Designing a minibinder for a DUF3127 domain-containing protein

The target was a DUF3127 domain-containing protein. Its binding site lay mostly on beta strands and neighboring loops, where aromatic side chains sat among charged and polar ones. The structures and binding effects here were all predicted by computation, and none was measured in an experiment.

The target sequence was: MEVSGSIKKIGDTQQVTASFSKRELVVTTEEQYPQHLMIEFVQDKTSLLDSYSPGDKVTVGINLRGREWTSPQNEVKYFNSIQGWRIEKVGAQGGDPSSNGAAPAAPPMAPMDEEDDDLPF

The starting binder, a helical protein of 70 residues, was: SGLAEKILEKMMEIGSKGGTKDDYYKLFAEVEKENPQEKKVVKDFKEAVEKAKDLEEALHTADLIAYAYS

The predicted pose of the binder on its target:
Amino acid sequence: MEVSGSIKKIGDTQQVTASFSKRELVVTTEEQYPQHLMIEFVQDKTSLLDSYSPGDKVTVGINLRGREWTSPQNEVKYFNSIQGWRIEKVGAQGGDPSSNGAAPAAPPMAPMDEEDDDLPF
Amino acid sequence: SGLAEKILEKMMEIGSKGGTKDDYYKLFAEVEKENPQEKKVVKDFKEAVEKAKDLEEALHTADLIAYAYS
Repeated sequence: MEVSGSIKKIGDTQQVTASFSKRELVVTTEEQYPQHLMIEFVQDKTSLLDSYSPGDKVTVGINLRGREWTSPQNEVKYFNSIQGWRIEKVGAQGGDPSSNGAAPAAPPMAPMDEEDDDLPF
Repeated sequence: SGLAEKILEKMMEIGSKGGTKDDYYKLFAEVEKENPQEKKVVKDFKEAVEKAKDLEEALHTADLIAYAYS
């Protein structure tokens, strides 16, 4: 299973226990209404993120985990996580040679409606 | 492997019954006694309980540990 988007955030490696580490990645999907997905990388997979930076366009190999749990108060809860096992850069369209001059730029598609992007609540 | 997933299942059952940290430590002692070659797996779960601020954090870390061993 894969998700594609731009890296919004790369967390530091967390040493959760003496022998267990994790790292959080946030990917913003390229949809009409972008989604911000937190993906966890554990143990030796934490090093996969070392060569990436915020703003990189990526495709991430993921596994979905979910469990149902009933509390002592008889309340049913659901816990979901996204586990990352692979990450690859998505190449820029037509722009691999490093010494390309300025491409003719259409005006960037600025997010003209960002003024209402969830901030009121 | 299957052991890590079984430990997670038993931890979730203890949590559902309102168990204490001592109930978790008893579980880990039994598992270690029955599986002496798996001390690293048991140590990881034990530390997840020791370092967690609450039950939800302990169970999330245990889920990640079970996933890592799968």

At the start, M12 and S16 on the binder's first helix met target W69, while its third helix lay against target T17 to S19. Its fourth helix ran from target W69 to F20. Each candidate was built on, and compared with, the best design so far, which I'll call the baseline.

For binding to the target, the combination of L59Q, H60T and A68N was predicted to be beneficial. On the fourth helix, N68 kept alanine's contact with target F20 and also reached Q43. Binder Q59 stayed against target W69, but positions 59 and 60 lost their hydrogen bonds to target R67 and E40. The binder also shifted, and no single substitution could take the credit. All three entered the baseline.

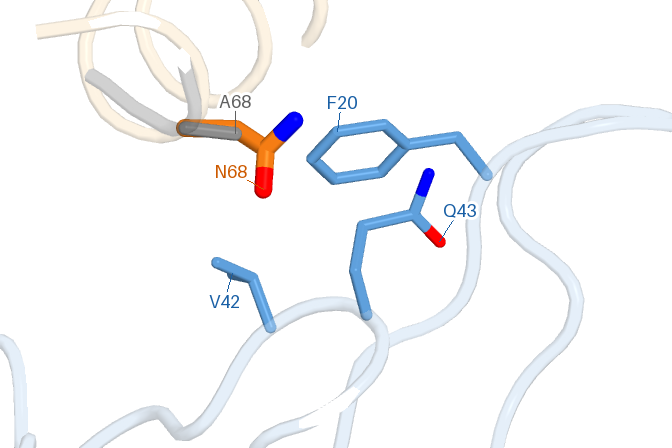
A68N beside target F20, V42 and Q43, with the old side chain in gray, the new one in orange and target residues in blue. Throughout, dashed lines are the polar contacts of just the one model drawn; the discussion ignores those that don't recur across predictions.

E47L with T61E, within the binding region, strongly disfavored predicted binding. Binder E47 had hydrogen-bonded to target T17 and S19, and T61 had rested on target V16. The candidate could not be placed reliably. Leucine cannot make side-chain hydrogen bonds, and a charge beside valine may have been costly.

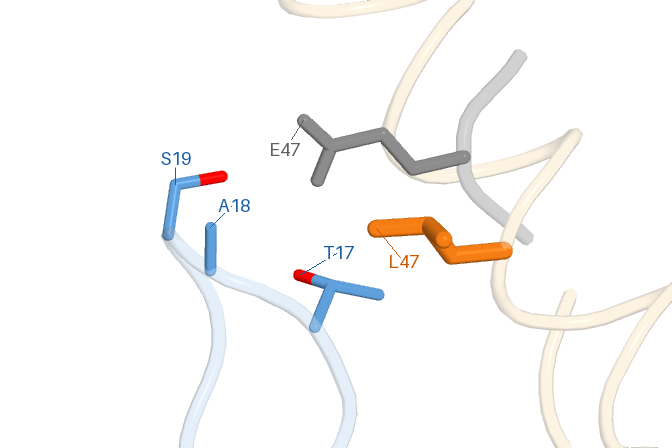
E47L with target T17, A18 and S19.

The Q59L and T60K variant was expected to gain affinity. The restored leucine touched both target W69 and F79, where glutamine had met only W69, suggesting that this aromatic patch suited a hydrophobic partner. Binder K60 merely grazed target F79. Elsewhere, binder M12 reached that same ring, and E56 regained a salt bridge with target K77. This became the baseline.

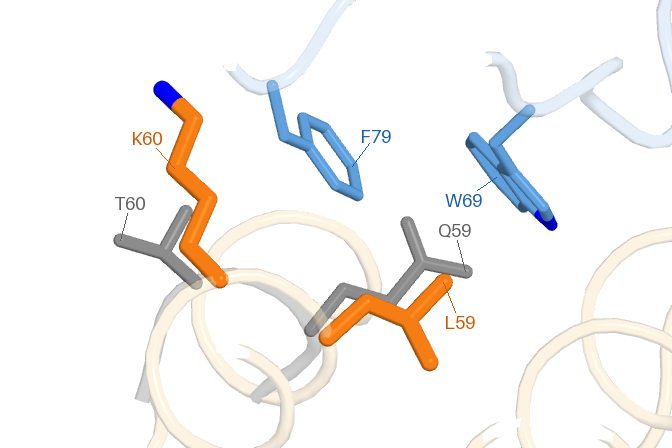
Q59L and T60K with target W69 and F79.

The L64Y and I65M variant bound much worse, according to the prediction. Both fourth-helix positions stayed on target F20, and the tyrosine added contacts with target V42 and Q83 and a hydrogen bond to E40. However, a salt bridge that the baseline had formed between binder E5 and target R65 disappeared. Accommodating the larger ring may have disturbed the fit elsewhere.

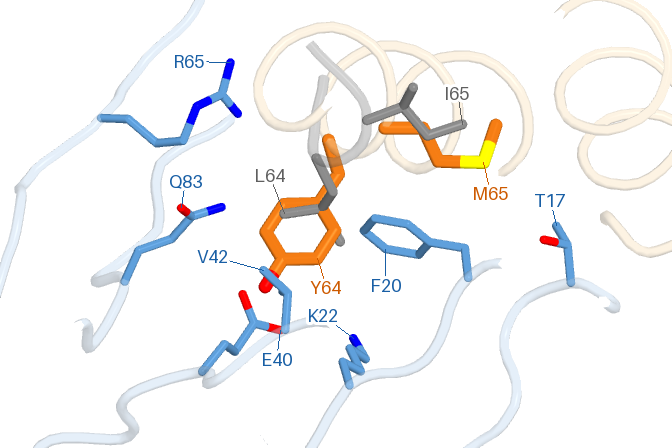
L64Y and I65M among target residues including F20, E40, V42 and Q83.

The binder bearing K51R and A66F was predicted to stick less well than the baseline. R51, on the third helix, gained a hydrogen bond to the backbone of target Q15, while F66 only skimmed target R65 and R67. Binder E5 lost its salt bridges to both arginines, which may have outweighed the gain.

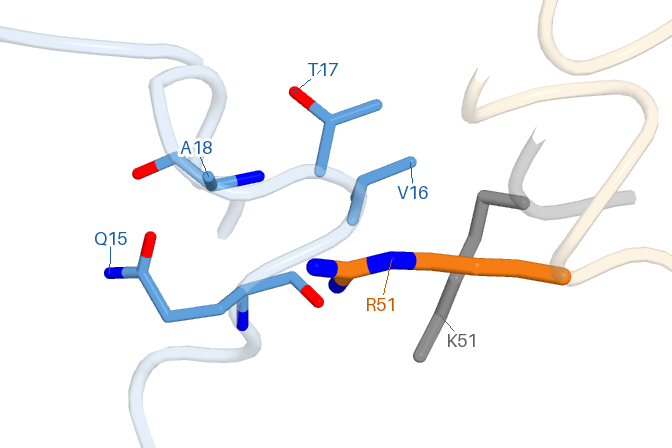
K51R with target Q15, V16, T17 and A18.

For binding, G15N together with G18V was computed to be severely detrimental. These binder glycines, in the first helix and the following loop, had lain just within reach of target P72. There may have been too little room for side chains, although no dependable model of the complex emerged to show it.

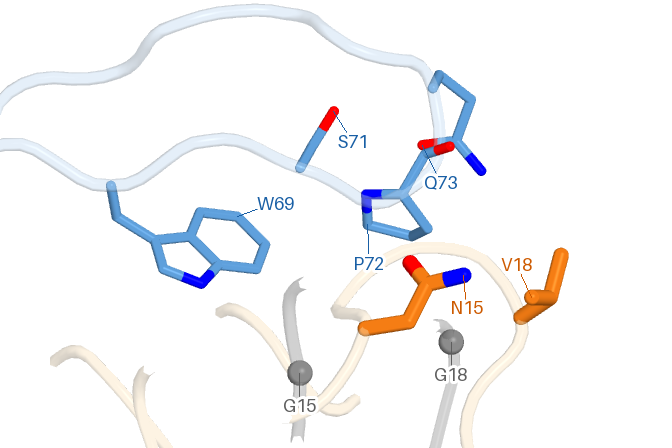
G15N and G18V laid onto the earlier design's pose, near target W69, S71, P72 and Q73.

Combining G15M, E47G and E56K heavily disfavored binding in the model. Glycine removed binder E47's hydrogen bonds to target T17 and S19, and lysine reversed the charge that had paired with target K77. The binder moved, bringing M15 against target P120 and K56 near target D117, and hydrogen bonds to target W69 were lost. Any of these changes could have contributed.

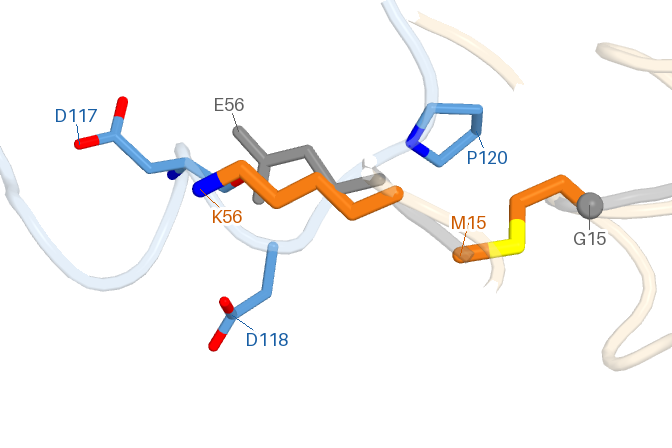
E56K and G15M near target D117, D118 and P120, with the old binder laid onto the new pose.

The L55V and N68A variant was expected to lose affinity. Valine still rested on target W69, but alanine kept only target F20 and gave up Q43. As the binder shifted, its E5 also separated from target R65, so the cost may have extended beyond the two shortened side chains.

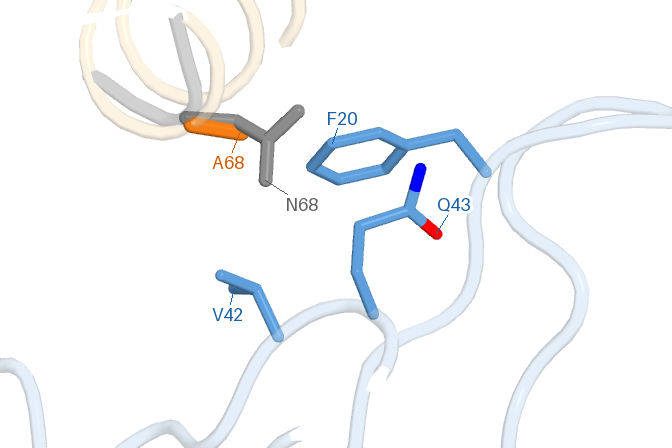
N68A near target F20, V42 and Q43, with the old binder laid onto the new pose.

The M12N and S16E variant bound far worse, as modelled. Binder M12 had spread across target R67, W69 and F79, whereas the short, polar asparagine hardly reached the first two. Binder E16 leaned on target T70 without serine's hydrogen bonds to W69 and the T70 backbone. Losing methionine's hydrophobic packing was a plausible cause, though it was not tested alone.

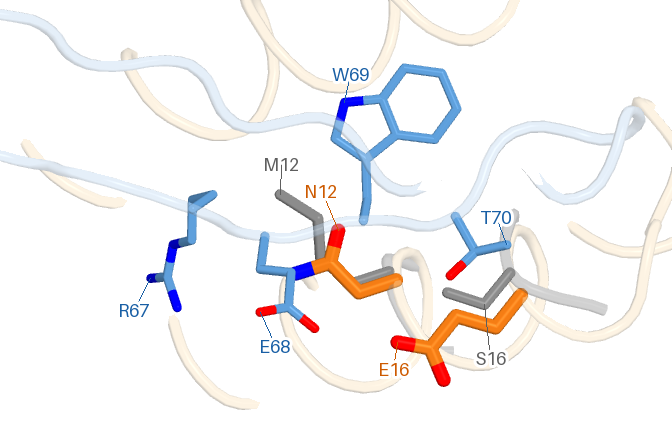
S16E and M12N near target R67, E68, W69 and T70, with the old binder laid onto the new pose.

The binder bearing E9D and N68G was predicted to stick better than the baseline. On the first helix, E9 had only brushed target R67, but the shorter aspartate formed a salt bridge with it. Glycine gave up the packing against target F20 and Q43, and the binder resettled, with D44 taking over hydrogen bonds to target T17 and S19 from E47. The new bridge, the new seating or both may have helped. Both substitutions were carried into the baseline.

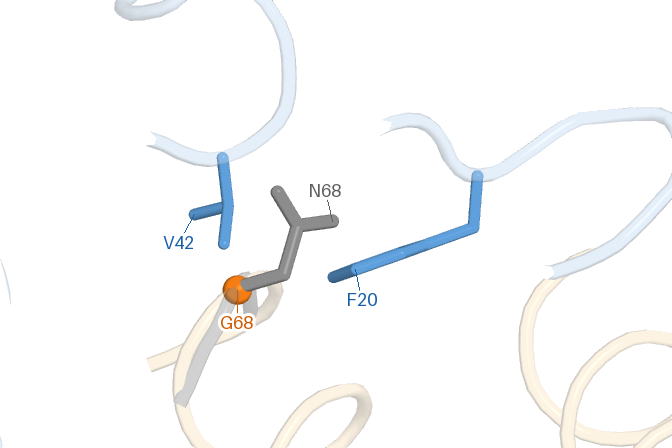
N68G near target F20 and V42, with the old binder laid onto the new pose.

For binding, the set E13D, G15A and L55I was predicted to be detrimental. Binder position 13 stayed out of contact. A15 now pressed on target W69, while binder I55 drew away from that ring and M12 and S16 lost their contacts with it. Even an added methyl group at position 15 may have upset the arrangement around the tryptophan.

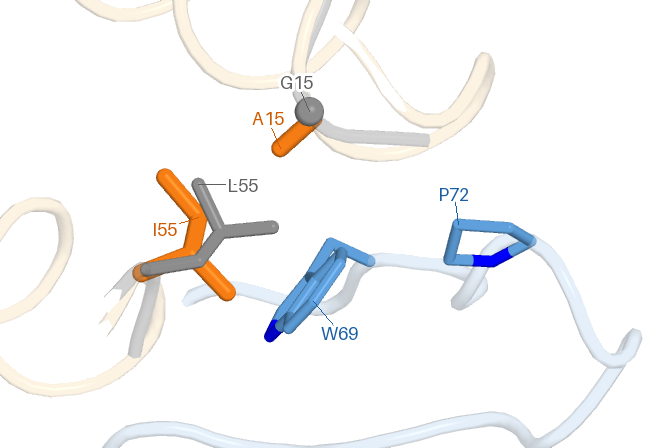
L55I and G15A with target W69 and P72.

L55A, L64R and S70Y together disfavored predicted binding. Alanine no longer reached target W69, and binder Y70 found no lasting partner. Binder R64 formed a salt bridge with target E40 but also came close to the positive charge of target K22. Repulsion and lost packing may have outweighed the new bridge.

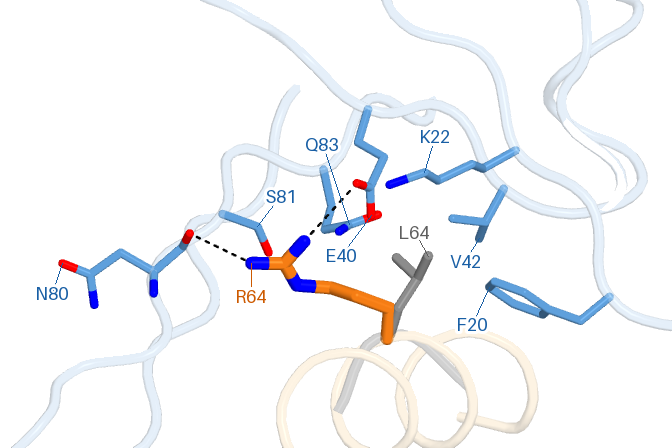
L64R among target residues including F20, K22, E40, N80 and S81.

The K43E, L59F and G68A variant was expected to give up some affinity. Binder position 43 remained off the interface, F59 kept leucine's aromatic partners, and A68 settled on target F20. In the shifted complex, binder M12 lost target F79 and binder L64 lost target V42. Alanine at 68 was again on the losing side of a comparison, though always alongside other substitutions.

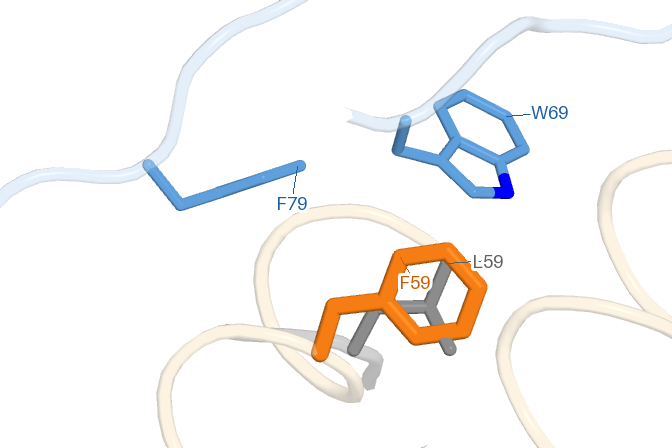
L59F with target W69 and F79.

The S16M and L59V variant bound much more weakly, by prediction. Valine kept contact with target W69 and F79, but methionine lost serine's hydrogen bonds and scarcely met target T70. Binder M12 also lost its backbone hydrogen bond to target W69 and its packing on F79, which suggested a loosened first helix.

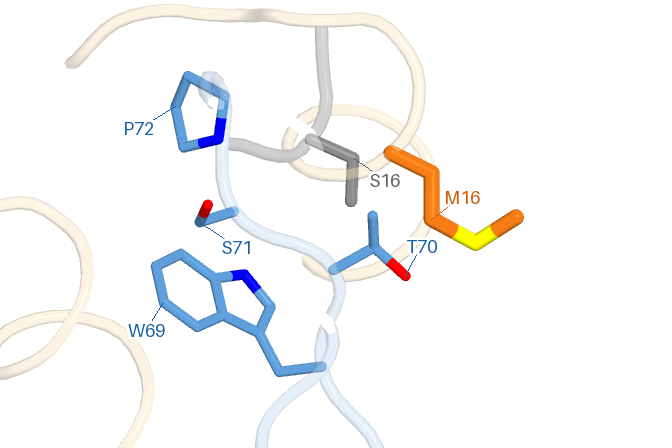
S16M with target W69, T70, S71 and P72.

The binder bearing E56W, A66L and Y69F was computed to stick far worse than the baseline. The tryptophan spread over target W69, K77, Y78 and F79, but could not keep the salt bridge to K77. Binder L66 remained marginal, and binder F69 lost tyrosine's contact with target F20. The salt bridges from binder E5 and D9 also broke, so broader packing apparently did not repay these losses.

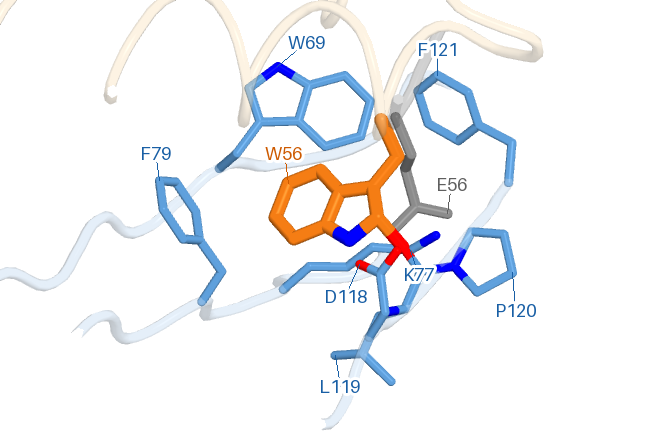
E56W among target residues including W69, K77 and F79.

For binding, the combination of L8V, L55Y and L59F was predicted to be roughly neutral. Binder V8 still met target R67, Y55 kept target W69 and added P72, and F59 stayed on target W69 and F79. These positions seemed to tolerate a change in size here, and the baseline was kept.

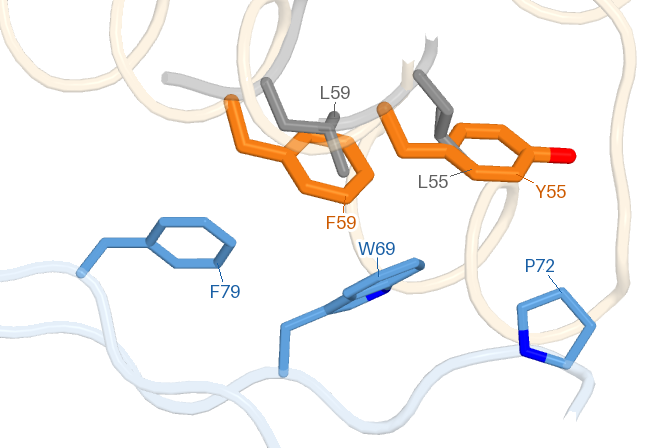
L55Y and L59F with target W69, P72 and F79.

S16W with L64V had little net influence on modelled binding. Tryptophan traded serine's hydrogen bonds for packing on target T70 and a hydrogen bond to target N74, perhaps compensating in a way that glutamate and methionine had not. Valine kept target F20 but let go of K22 and V42. Binder M12 lost its backbone hydrogen bond to target W69, so that bond appeared dispensable here. The baseline stood.

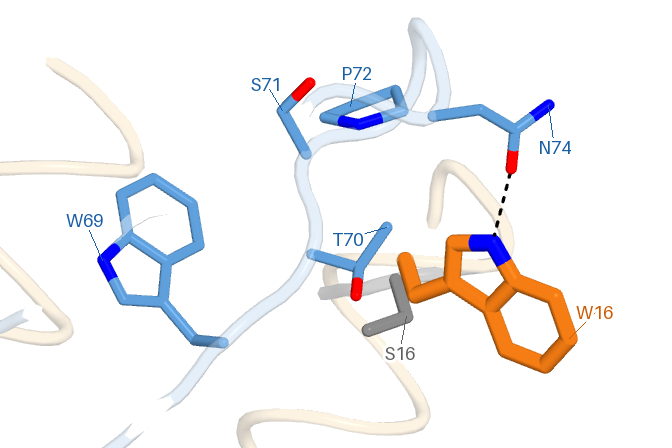
S16W with target W69, T70, S71, P72 and N74.

The K10R, L55V and L59F variant was expected to keep about the baseline's affinity. Binder R10 found a new contact with target F121, V55 retreated to the edge of target W69, and F59 again covered target W69 and F79. Gains and losses may have cancelled, and the candidate was not adopted.

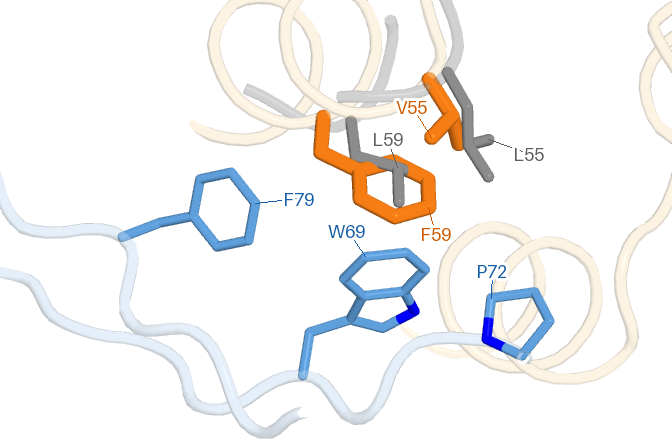
L59F and L55V with target W69, P72 and F79.

The E5A and D9E variant bound worse, according to the model. The binder's salt bridges to target R65 and R67 from these positions both vanished, and neither new residue held a contact. Glutamate carried the same charge as aspartate, so geometry seemed to matter at position 9, although its effect could not be separated from the loss of E5.

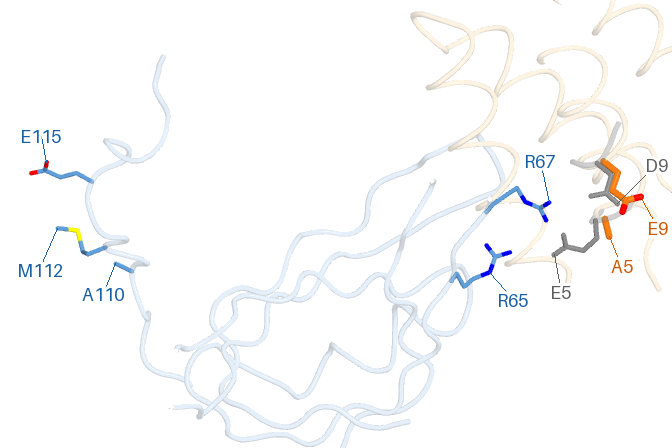
D9E and E5A with target R65, R67, A110, M112 and E115.

The best design overall was the baseline established by E9D and N68G. It differed from the start by E9D, H60K and A68G, and was predicted to bind far better, with a confidently modelled interface.

Its sequence was: SGLAEKILDKMMEIGSKGGTKDDYYKLFAEVEKENPQEKKVVKDFKEAVEKAKDLEEALKTADLIAYGYS

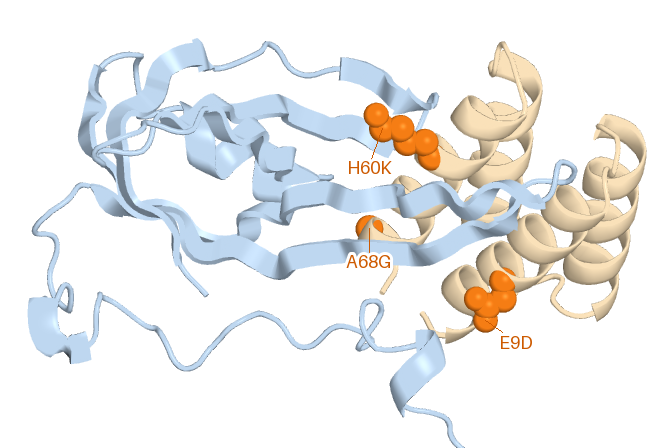
The whole final complex, with the target in pale blue, the binder in pale orange and side chains that differ from the start as orange spheres.

So what did this target want? Substitutions always came in groups, which made each preference an inference. Around target W69 and F79, the predictions favored hydrophobic cover from binder M12, L55 and L59, with tyrosine at 55 and phenylalanine at 59 tolerated in some combinations. They favored a hydrogen-bonding residue at binder position 16, serine or possibly tryptophan, and glycines at 15 and 18. Around target F20 and V42, they favored packing from binder L64, I65, Y67 and Y69, with glycine at 68.

Beside those patches, the predictions favored acidic binder residues: E5 and D63 for target R65, D9 for target R67, E56 for target K77, and D44 and E47 for hydrogen bonds along target T17 to S19. They argued against removing those acids, putting a short polar residue at binder position 12, placing tyrosine or arginine at 64, or returning to alanine at 68. Extra contacts from a larger side chain were generally a poor trade in the models when established salt bridges broke elsewhere.